Side-chain substitutions in an antibody Fv modelled against a dehydrogenase domain

The target is a UDP-glucose/GDP-mannose dehydrogenase N-terminal domain-containing protein from Opisthokonta.

Target sequence, whose residues are named without a prefix: MVTKICGIGAGYVGGSTLSVIAKYCPEIQVTIVDISQKLIDQWNSDVLPIYEPGLDEIVHKVRGKNLFFSTDVDNAIDQAEVIFISVDTPTKKYGMGQVSI

Starting Fv, with heavy (H:) and light (L:) chains each numbered sequentially: VH: EVQLQESGPSLVKPSQTLSLTCSVTGDTKSVPSWSWIRKFPGNKLEYMGYISYLGITNYHPSLKSRISITRDTSKNQYYLQLNSVTTEDTATYYCASEDEFVWGAGTTVTVSS VL: DIVLTQSPATLSVTPGDSVSLSCRASQSVRKFLHWYQQKSHESPRLLIKYATTLESGIPSRFSGSGSGTDFTLSINSVETEDFGMYFCQQDSNGIITFGGGTKLEIK

The two are predicted to dock like this:
Amino acid sequence: MVTKICGIGAGYVGGSTLSVIAKYCPEIQVTIVDISQKLIDQWNSDVLPIYEPGLDEIVHKVRGKNLFFSTDVDNAIDQAEVIFISVDTPTKKYGMGQVSI
Amino acid sequence: EVQLQESGPSLVKPSQTLSLTCSVTGDTKSVPSWSWIRKFPGNKLEYMGYISYLGITNYHPSLKSRISITRDTSKNQYYLQLNSVTTEDTATYYCASEDEFVWGAGTTVTVSS
Amino acid sequence: DIVLTQSPATLSVTPGDSVSLSCRASQSVRKFLHWYQQKSHESPRLLIKYATTLESGIPSRFSGSGSGTDFTLSINSVETEDFGMYFCQQDSNGIITFGGGTKLEIK
């Protein structure tokens, strides 16, 4: 059975989708990596870099338990059994910056 | 849809180790962590710590030197050990599932000579 | 640690009265504030989660409001089964903490 997943890209899709997997699969270690230390710091902070209904509660419950955000891309890839790739092109920001509350 | 039940001794002598078991039934697959909480005489609640399914623990800083939370996932059991107890550790001890906000019935432990 | 201060410590009321219980946090907990009821010799029962969401099976006379640092639990038309202890709890950051409780008692 798969026990370690790495997600490459901590944007809207990567961050939200893999966080949901961590919520429902506490036996799976989910590591989301990105080269942007600023983005990873935001995911590890009190205020997430993106908004989606229910995501804040999910991340808060599983972060540090089986969900991890890191800039250590090479190590996470080396340990992973499955790799999800969700990076945007270098010239685009993924869409959450357009949502106002 | 989980049920939790604490078990263990009701009386422990000072300087000994308090050992409690949390037995869990129901749908445990989506619960990210299991925690221990205690209520002192006078109704003060203290969160003691948790263990995740992966075995990652997080303890209250004041207890960090004395506490151990472990688990046996094949039995759906979660264990609390609190070393070197004093009368100040007299409390009702609860296990809980953080994701579902569900608490066990609690077990009262008295630390006394 | 985030300190949760509940007031009043004791609230004496007659069944049928409407009441409000306060919980104040020493720093923002955003919406990560939950309310429990605990009667004598029972385990805590969740009433409100995430500041405002009524837990399934809890009577609609209970409601929660607030965000950040100031939170209120309201009971509209107190019934005799509502007497007991009420605790707020936060799980926003760091270690989980609880308020000192408000005792709701019959006048």
């Amino acid at each position: 059975m798969v026990t370690k997943i790495c997600g490459i890209g901590a944007g809207y899709v990567g961050g939200s989708t893999l966080s949901v997997i961590a919520k429902y699969c506490p036996e799976i270690q989910v590591t989301i990596v990105d080269i942007s230390q600023k983005l990873i710091d935001q995911w590890n902070s009190d205020v997430l870099p993106i908004y989606e209904p229910g995501l804040d509660e999910i991340v808060h419950k599983v972060r540090g338990k089986n969900l991890f955000f890191s800039t250590d891309v090479d190590n996470a890839i080396d340990q992973a059994e499955v790799i999800f790739i969700s990076v945007d092109t270098p010239t685009k920001k993924y869409g959450m910056g357009q949502v106002s509350i | 849809e989980v049920q939790l039940q604490e078990s263990g001794p009701s009386l422990v002598k000072p300087s000994q180790t308090l050992s409690l078991t949390c037995s869990v039934t129901g749908d445990t697959k989506s619960v990210p962590s299991w925690s221990w909480i205690r209520k002192f005489p006078g109704n003060k609640l203290e969160y003691m710590g948790y263990i995740s399914y992966l075995g990652i623990t997080n303890y209250h800083p004041s207890l960090k030197s004395r506490i151990s939370i472990t688990r046996d996932t094949s039995k759906n059991q979660y264990y609390l050990q609190l070393n070197s107890v004093t009368t100040e550790d007299t409390a009702t001890y609860y296990c809980a599932s953080e994701d579902e906000f569900v608490w066990g019935a609690g077990t009262t432990v008295t630390v006394s000579s | 640690d985030i300190v949760l201060t509940q007031s009043p410590a004791t609230l004496s009321v007659t069944p049928g009265d409407s009441v409000s219980l306060s919980c104040r946090a020493s720093q923002s907990v955003r919406k990560f504030l939950h309310w429990y009821q605990q009667k004598s010799h029972e385990s805590p029962r969740l009433l409100i989660k995430y500041a405002t969401t009524l837990e399934s099976g809890i009577p609609s006379r209970f409601s929660g409001s607030g965000s950040g640092t100031d939170f209120t639990l309201s009971i509209n038309s107190v019934e005799t089964e509502d007497f007991g202890m009420y605790f707020c709890q936060q799980d926003s950051n760091g270690i989980i903490t609880f308020g000192g409780g408000t005792k709701l008692e019959i006048k």

All structures and outcomes here are computed, and none is measured in a laboratory.

The first trial puts lysine in place of H:Ser52, a CDR-H2 residue that rests against the target's Lys65. The variant ranks far worse, and the model cannot place it on the target with confidence. A long, positive side chain probably both crowds and repels Lys65.

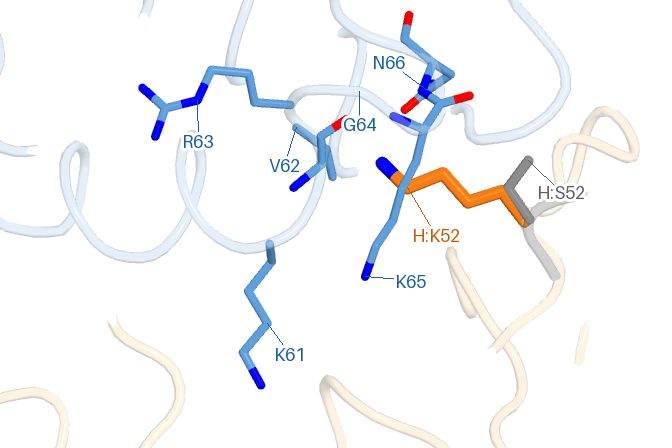
Lysine in place of H:Ser52, overlaid on the earlier pose near Lys65, with the old side chain gray, the new one orange and target residues blue. Only one of the repeated predictions is pictured each time, with dashes for its possible hydrogen bonds; only those that persist from model to model count as bonds in the text.

The second trial tests arginine in place of H:Tyr50, which also lies against Lys65. This is predicted to impair binding severely, and again no reliable complex emerges. An aromatic ring is a good neighbor for lysine, whereas arginine would bring like charges together.

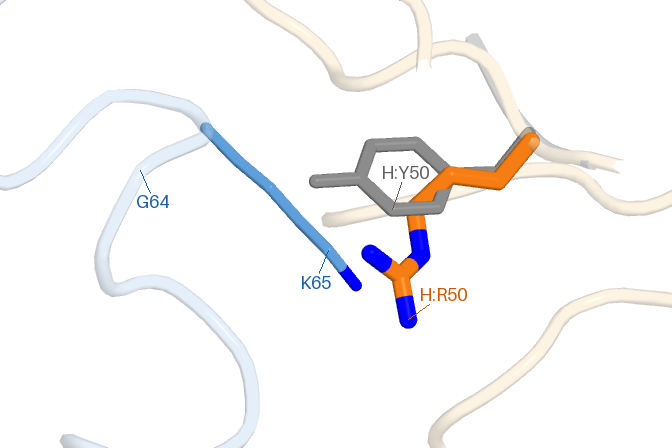
Arginine in place of H:Tyr50, overlaid on the earlier pose beside Gly64 and Lys65.

Next comes asparagine in place of H:Ser30, in CDR-H1, where the serine only grazes Lys23, Tyr24 and Pro26. The ranking is essentially unchanged. Asparagine settles against Tyr24, but this peripheral contact seems to add little, and the starting design is kept.

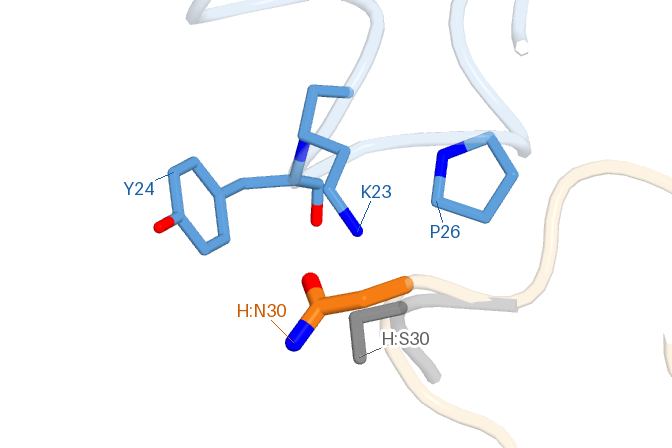
Asparagine in place of H:Ser30, with Lys23, Tyr24 and Pro26.

The fourth trial places isoleucine in place of H:Pro32, which touches Val62 on a target helix. The variant comes out ahead in the prediction and becomes the best design so far. Isoleucine keeps Val62 and also reaches Lys23, Pro26 and Lys65. Nearby, a backbone hydrogen bond with Lys61 passes from H:Glu98 to H:Asp99, which loses its salt bridge to Lys23. The likely benefit is fuller nonpolar packing, since valine, proline and the carbon stems of lysines all suit a branched hydrocarbon.

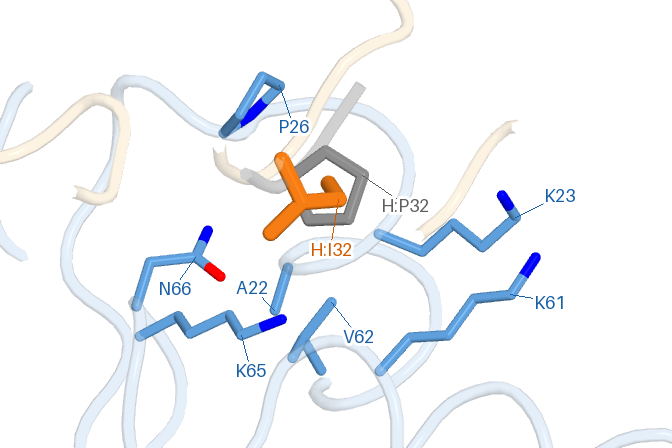
Isoleucine in place of H:Pro32, among Lys23, Pro26, Val62 and Lys65.

The fifth trial combines isoleucine in place of H:Val31, tyrosine in place of H:Phe101 and histidine in place of L:Lys31. The valine skims Pro26, the phenylalanine has no persistent contact, and the lysine forms salt bridges with Asp56 and Glu57. Together the substitutions are predicted to improve binding, and all are carried forward. H:Tyr101 hydrogen-bonds to Lys61 and L:His31 to Glu57, while H:Ile31 remains marginal and H:Ile32 slips off Pro26. The new hydrogen bonds may outweigh the lost salt bridges, but no single substitution can be credited.

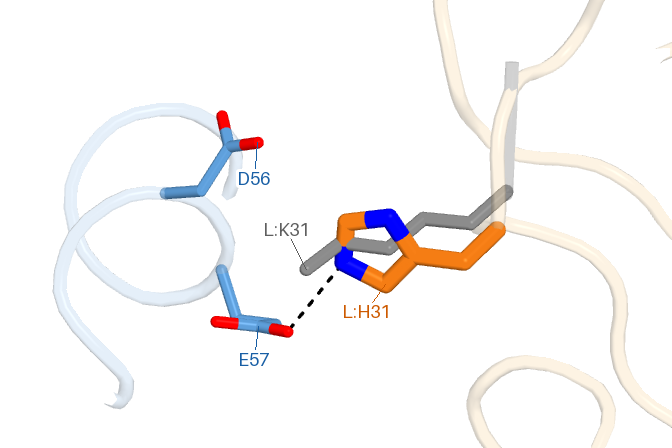
Histidine in place of L:Lys31, beside Asp56 and Glu57.

The sixth trial uses valine in place of L:Phe32, whose ring in CDR-L1 covers the helical residues Asp56, Glu57 and His60. By the model, this variant is less likely to bind. Valine makes no lasting contact with the target, and H:Ile56 also loses Lys65. The smaller side chain appears too short to span the helix surface, so phenylalanine stays.

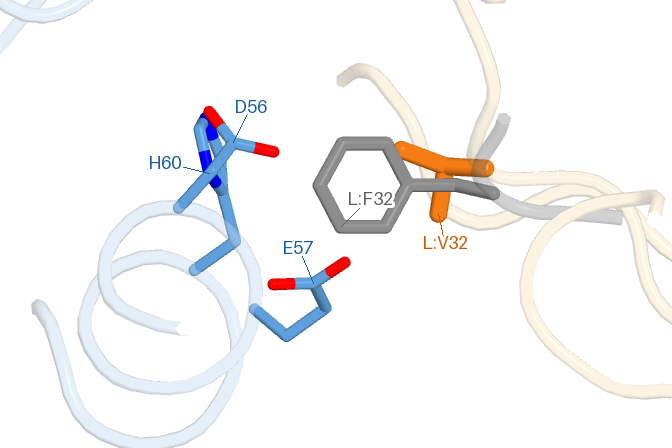
Valine in place of L:Phe32, facing Asp56, Glu57 and His60.

The seventh trial introduces methionine in place of H:Ile32, arginine in place of H:Ser33, glutamate in place of H:Asp99 and tryptophan in place of H:Tyr101. In the best design so far, the isoleucine touches Val62 and Lys65, the serine hydrogen-bonds to Lys65, the aspartate pairs with Lys23, and the tyrosine bonds to Lys61. The variant falls far behind in the prediction, with no dependable binding arrangement. Arginine beside Lys65 is a plausible cause, although the other substitutions could contribute.

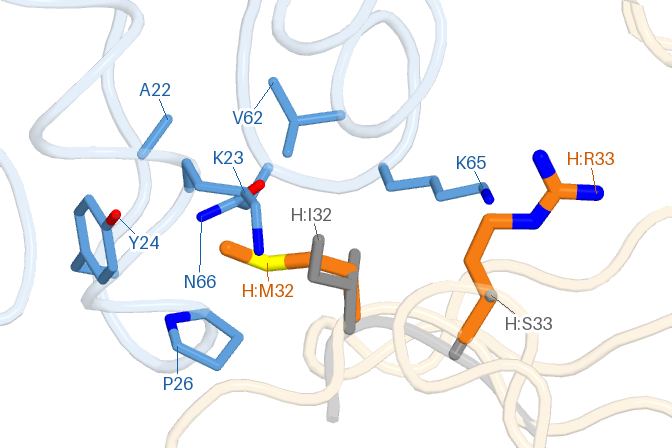
Methionine in place of H:Ile32 and arginine in place of H:Ser33, overlaid on the earlier pose near Val62 and Lys65.

The eighth trial brings serine in place of H:Thr28, threonine in place of H:Ser30, tyrosine in place of L:Phe32 and glutamine in place of L:Ser92. Neither heavy-chain residue has a steady contact here; the phenylalanine covers Asp56, Glu57 and His60, and L:Ser92 brushes His60. This combination ranks better and is adopted as the best design so far. L:Tyr32 stays against Glu57 and His60 while hydrogen-bonding to both the side chain and the backbone of Asp56. L:Gln92 bonds to Asp46 and, through its backbone, to His60. The heavy-chain replacements make little or no contact, though H:Ile32 regains Pro26. Added hydrogen bonds to the acidic residues offer a reasonable explanation, without showing which substitution matters most.

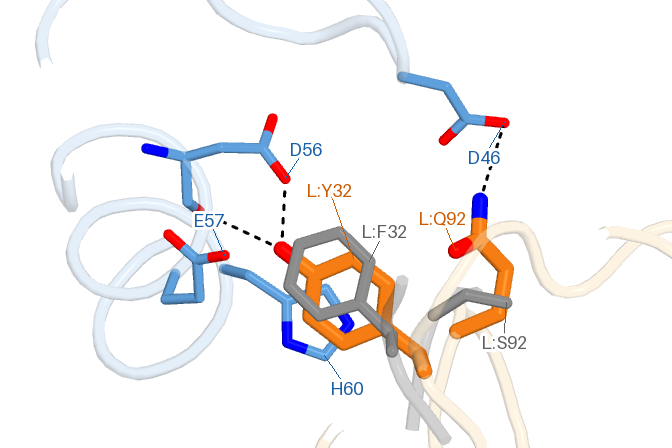
Tyrosine in place of L:Phe32 and glutamine in place of L:Ser92, with Asp46, Asp56, Glu57 and His60.

The ninth trial has proline in place of H:Ile56, asparagine in place of H:Asp99 and glycine in place of L:His31. The isoleucine rests on Lys65 and Phe68, the aspartate has a backbone hydrogen bond to Lys61, and the histidine bonds to Glu57. Predicted binding suffers greatly. Proline makes only glancing contact with Gly64 and Lys65, and the asparagine and glycine hold no partner. With contacts lost in separate loops, the damage may well be shared.

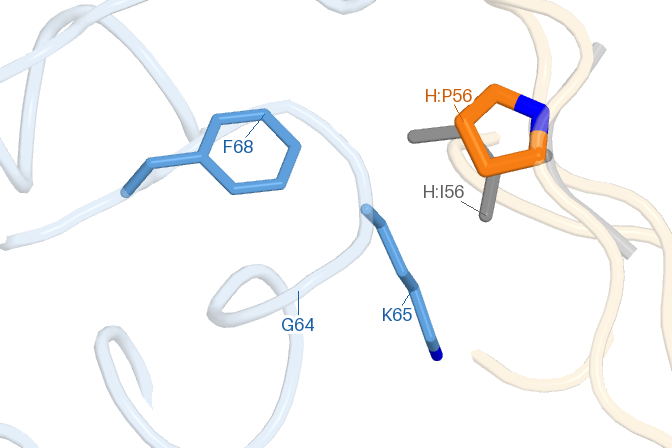
Proline in place of H:Ile56, near Gly64, Lys65 and Phe68.

The tenth trial joins phenylalanine in place of H:Leu54, serine in place of L:Arg30 and lysine in place of L:His31. The leucine sits against Glu27, Gln29 and Asn66. The arginine forms a salt bridge with Asp56 and a hydrogen bond to the Asp46 backbone, and the histidine bonds to Glu57. The model finds this variant much less likely to bind. Phenylalanine keeps the leucine's neighbors and adds Ile28, and lysine pairs with Asp56 and Glu57. Serine, however, loses the arginine's contacts, and L:Tyr32 no longer bonds to Asp56. The loosened hold on Asp56 may matter, but this trial cannot separate the causes.

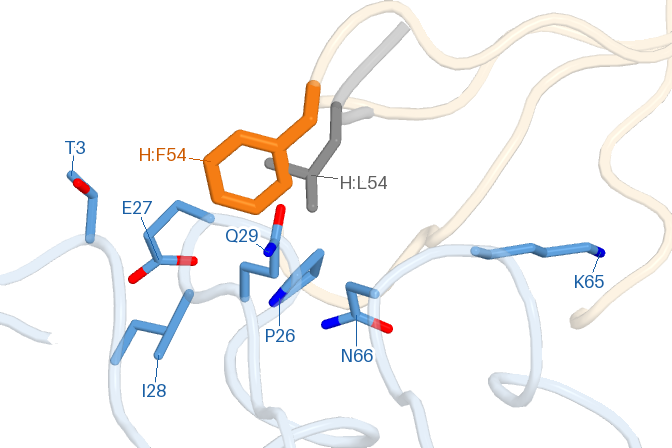
Phenylalanine in place of H:Leu54, with Glu27, Ile28, Gln29 and Asn66.

The eleventh trial takes alanine in place of H:Ile32, serine in place of L:Arg30 and serine in place of L:Gln92. The isoleucine lies among Lys23, Pro26, Val62 and Lys65, the arginine links Asp46 and Asp56, and the glutamine bonds to Asp46 and His60. The result ranks far worse. Alanine scarcely reaches the nonpolar patch. Both serines contact Asp46, but the arginine's salt bridge and the bond from position 92 to His60 disappear, and L:His31 shifts from Glu57 to Asp56. Shortening these side chains together probably costs both packing and charge pairing.

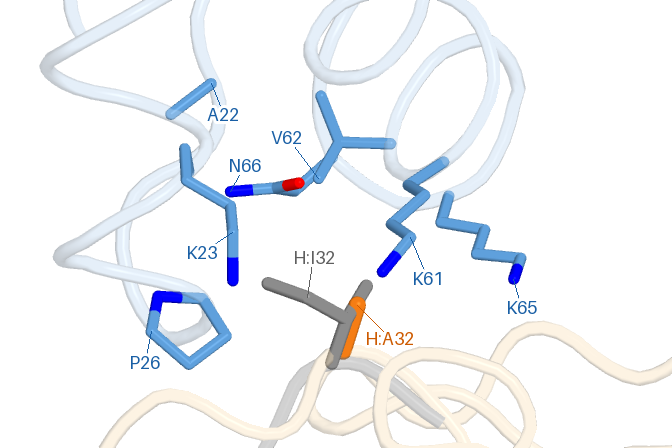
Alanine in place of H:Ile32, among Lys23, Pro26, Val62 and Lys65.

The twelfth trial sets threonine in place of H:Ile32, isoleucine in place of L:Arg30, leucine in place of L:Tyr32 and glutamine in place of L:Asn93. Beforehand, H:Ile32 fills the patch around Val62, the arginine and tyrosine both hold Asp56, and the asparagine bonds to Asp46. A large loss of binding is predicted. Threonine retains only Pro26 and Val62. Leucine still meets Glu57 and His60, but neither it nor L:Ile30 can hydrogen-bond through its side chain to Asp56. Glutamine bonds to Asp46 and Arg63, apparently too little to offset thinner packing and lost polar partners.

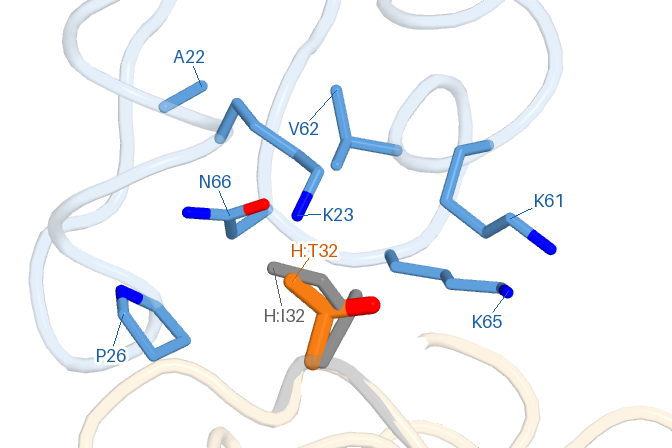
Threonine in place of H:Ile32, near Pro26 and Val62.

The thirteenth trial groups arginine in place of H:Ser33, glutamate in place of H:Tyr53 and arginine in place of L:Gln92. The serine bonds to Lys65, the tyrosine leans on Pro26 and Glu27, and the glutamine bonds to Asp46 and His60. This variant comes out far behind, and its position on the target is uncertain. Like charges may be responsible, with arginine approaching Lys65 and glutamate approaching Glu27, though neither is tested alone.

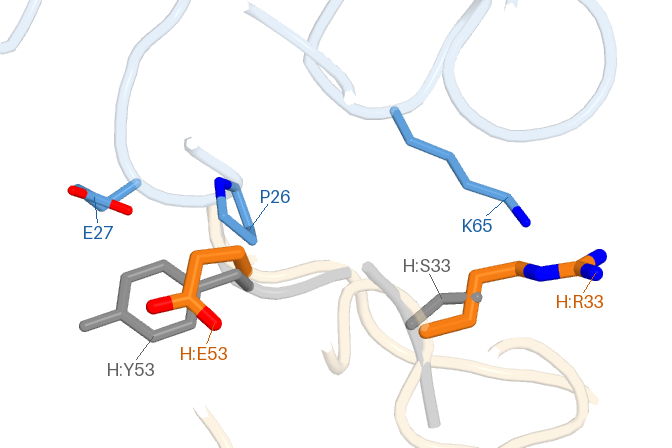
Glutamate in place of H:Tyr53 and arginine in place of H:Ser33, overlaid on the earlier pose by Pro26, Glu27 and Lys65.

The fourteenth trial tests lysine in place of L:Tyr50, leucine in place of L:Asp91, and histidine in place of both L:Gln92 and L:Asn93. The tyrosine touches Glu57; in CDR-L3, the backbones of residues 91 and 92 bond to His60, and residues 92 and 93 bond to Asp46. The set is predicted to impair binding sharply. Lysine gains a salt bridge to Glu57 and both histidines contact Asp46, but the backbone bonds to His60 vanish, as does the bond from L:His31 to Glu57. The new side chains may displace CDR-L3 from His60, at a cost the salt bridge does not repay.

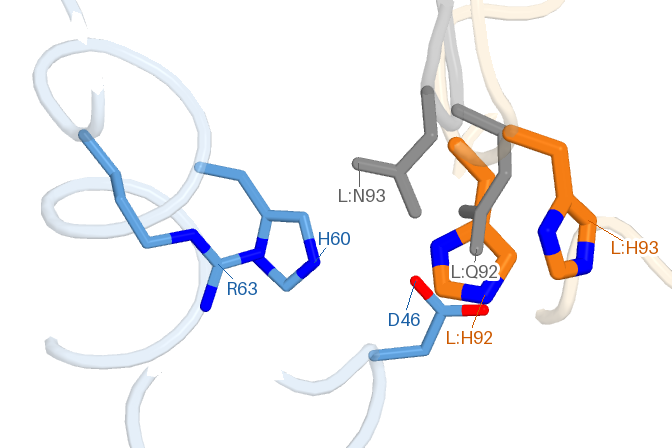
Histidine in place of both L:Gln92 and L:Asn93, with Asp46, His60 and Arg63.

The fifteenth trial makes one substitution, serine in place of L:Gln92, the residue bonded to Asp46 and His60. The prediction is about level, and glutamine is retained. Serine gives up Asp46 but preserves the backbone bond to His60, while H:Tyr101 picks up Lys61. The glutamine side chain therefore seems dispensable. This points toward L:Tyr32 as a source of the eighth trial's gain, and toward the alanine or the loss of L:Arg30 in the eleventh trial's decline.

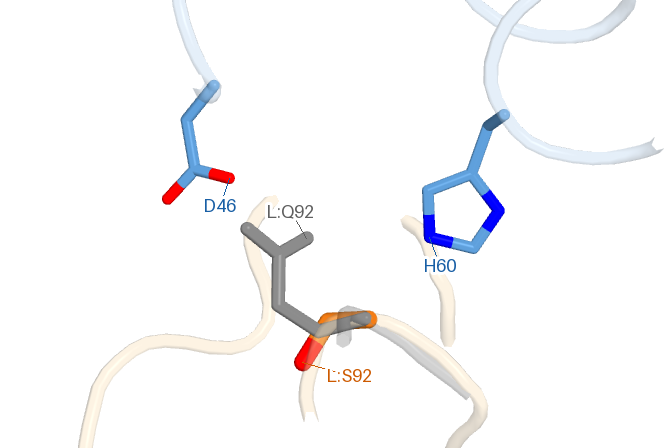
Serine in place of L:Gln92, beside Asp46 and His60.

The sixteenth trial examines phenylalanine in place of H:Leu54 alone, at the contact with Glu27, Gln29 and Asn66. It ranks far worse. The ring keeps those neighbors and adds Ile28, while CDR-H3 rearranges its bonds to Lys61. These contacts do not explain the drop, although a rigid ring may fit less comfortably than leucine. This substitution by itself could account for the tenth trial's result, so that trial says little about its light-chain changes.

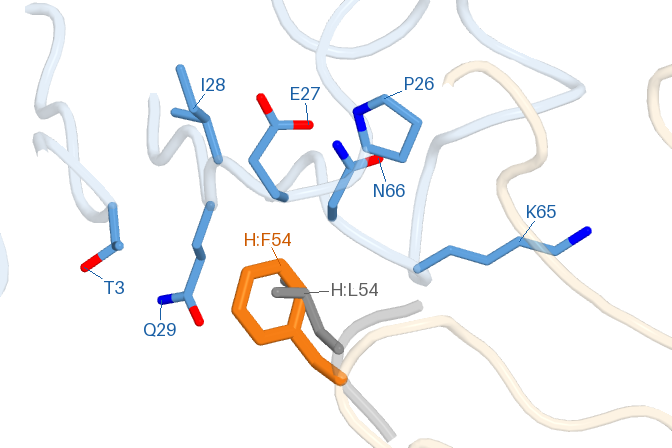
Phenylalanine in place of H:Leu54, against Glu27, Ile28, Gln29 and Asn66.

The seventeenth trial pairs tryptophan in place of H:Ile32 with asparagine in place of H:Ser33 and glutamine in place of H:Tyr50. All the original residues touch Lys65, the serine through a hydrogen bond. By the model, binding becomes much less likely. Tryptophan contacts Lys23, Pro26, Lys61 and Val62 and bonds to the Lys23 backbone, but it leaves Lys65. Asparagine touches Lys65 without a hydrogen bond, glutamine hardly reaches it, and H:Ile56 loses it too. Opening the enclosure around this lysine probably outweighs what tryptophan adds.

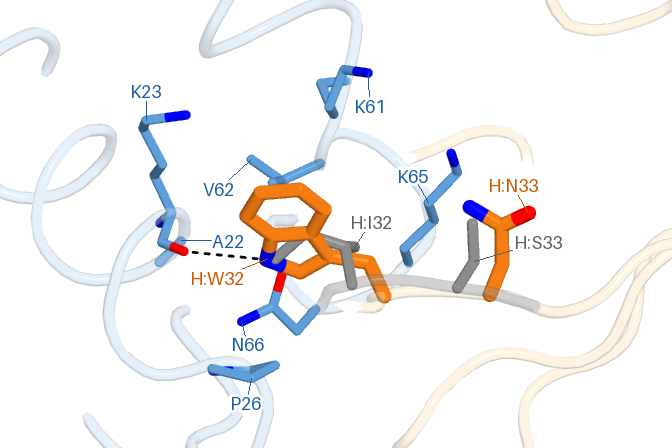
Tryptophan in place of H:Ile32 and asparagine in place of H:Ser33, with Lys23, Pro26, Val62 and Lys65.

The eighteenth trial puts arginine in place of H:Lys29, which lightly touches Pro26. The ranking hardly moves, and lysine is kept. Arginine makes the same faint contact, as might be expected for a similar side chain at the edge of the interface.

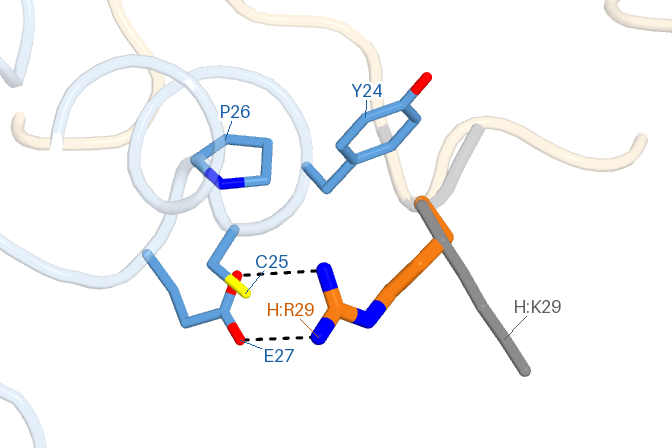
Arginine in place of H:Lys29, near Pro26.

The best design overall is the one from the eighth trial, which ranks far better than the start and has a confidently predicted interface. It carries H:Ser28, H:Thr30, H:Ile31, H:Ile32, H:Tyr101, L:His31, L:Tyr32 and L:Gln92.

Final sequence: VH: EVQLQESGPSLVKPSQTLSLTCSVTGDSKTIISWSWIRKFPGNKLEYMGYISYLGITNYHPSLKSRISITRDTSKNQYYLQLNSVTTEDTATYYCASEDEYVWGAGTTVTVSS VL: DIVLTQSPATLSVTPGDSVSLSCRASQSVRHYLHWYQQKSHESPRLLIKYATTLESGIPSRFSGSGSGTDFTLSINSVETEDFGMYFCQQDQNGIITFGGGTKLEIK

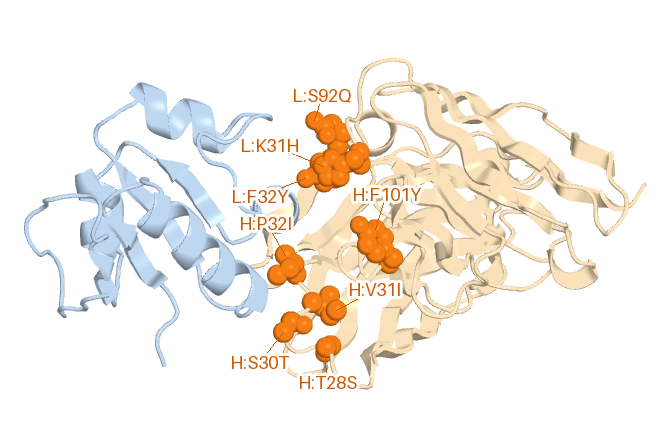
The whole final complex, with the target pale blue, the binder pale orange and side chains that differ from the start as orange spheres.

On the heavy-chain side, the predictions favor a close enclosure for the target's Lys65: small serines at H:33 and H:52, tyrosine at H:50, isoleucine at H:56 and a salt bridge from H:Glu98. The neighboring patch of Lys23, Pro26 and Val62 suits a medium-sized branched hydrocarbon at H:32, where isoleucine gives the only gain traced to a single substitution. H:Tyr53 covers Pro26 and Glu27, and leucine is preferred to phenylalanine at H:54.

On the light-chain side, the predictions favor hydrogen-bond donors and positive charge facing Asp46, Asp56 and Glu57, supplied by L:Arg30, L:His31 and L:Asn93, although these are never varied alone. Position L:32 appears to need an aromatic ring that reaches the helix, with tyrosine adding bonds to Asp56. Backbone bonds from L:91 and L:92 hold His60, while L:92 accepts serine or glutamine, and the peripheral H:29 and H:30 tolerate conservative changes. The changes to avoid, by the model, are positive side chains beside Lys65, a small side chain at L:32, and added bulk at H:54, even though it touches more of the target.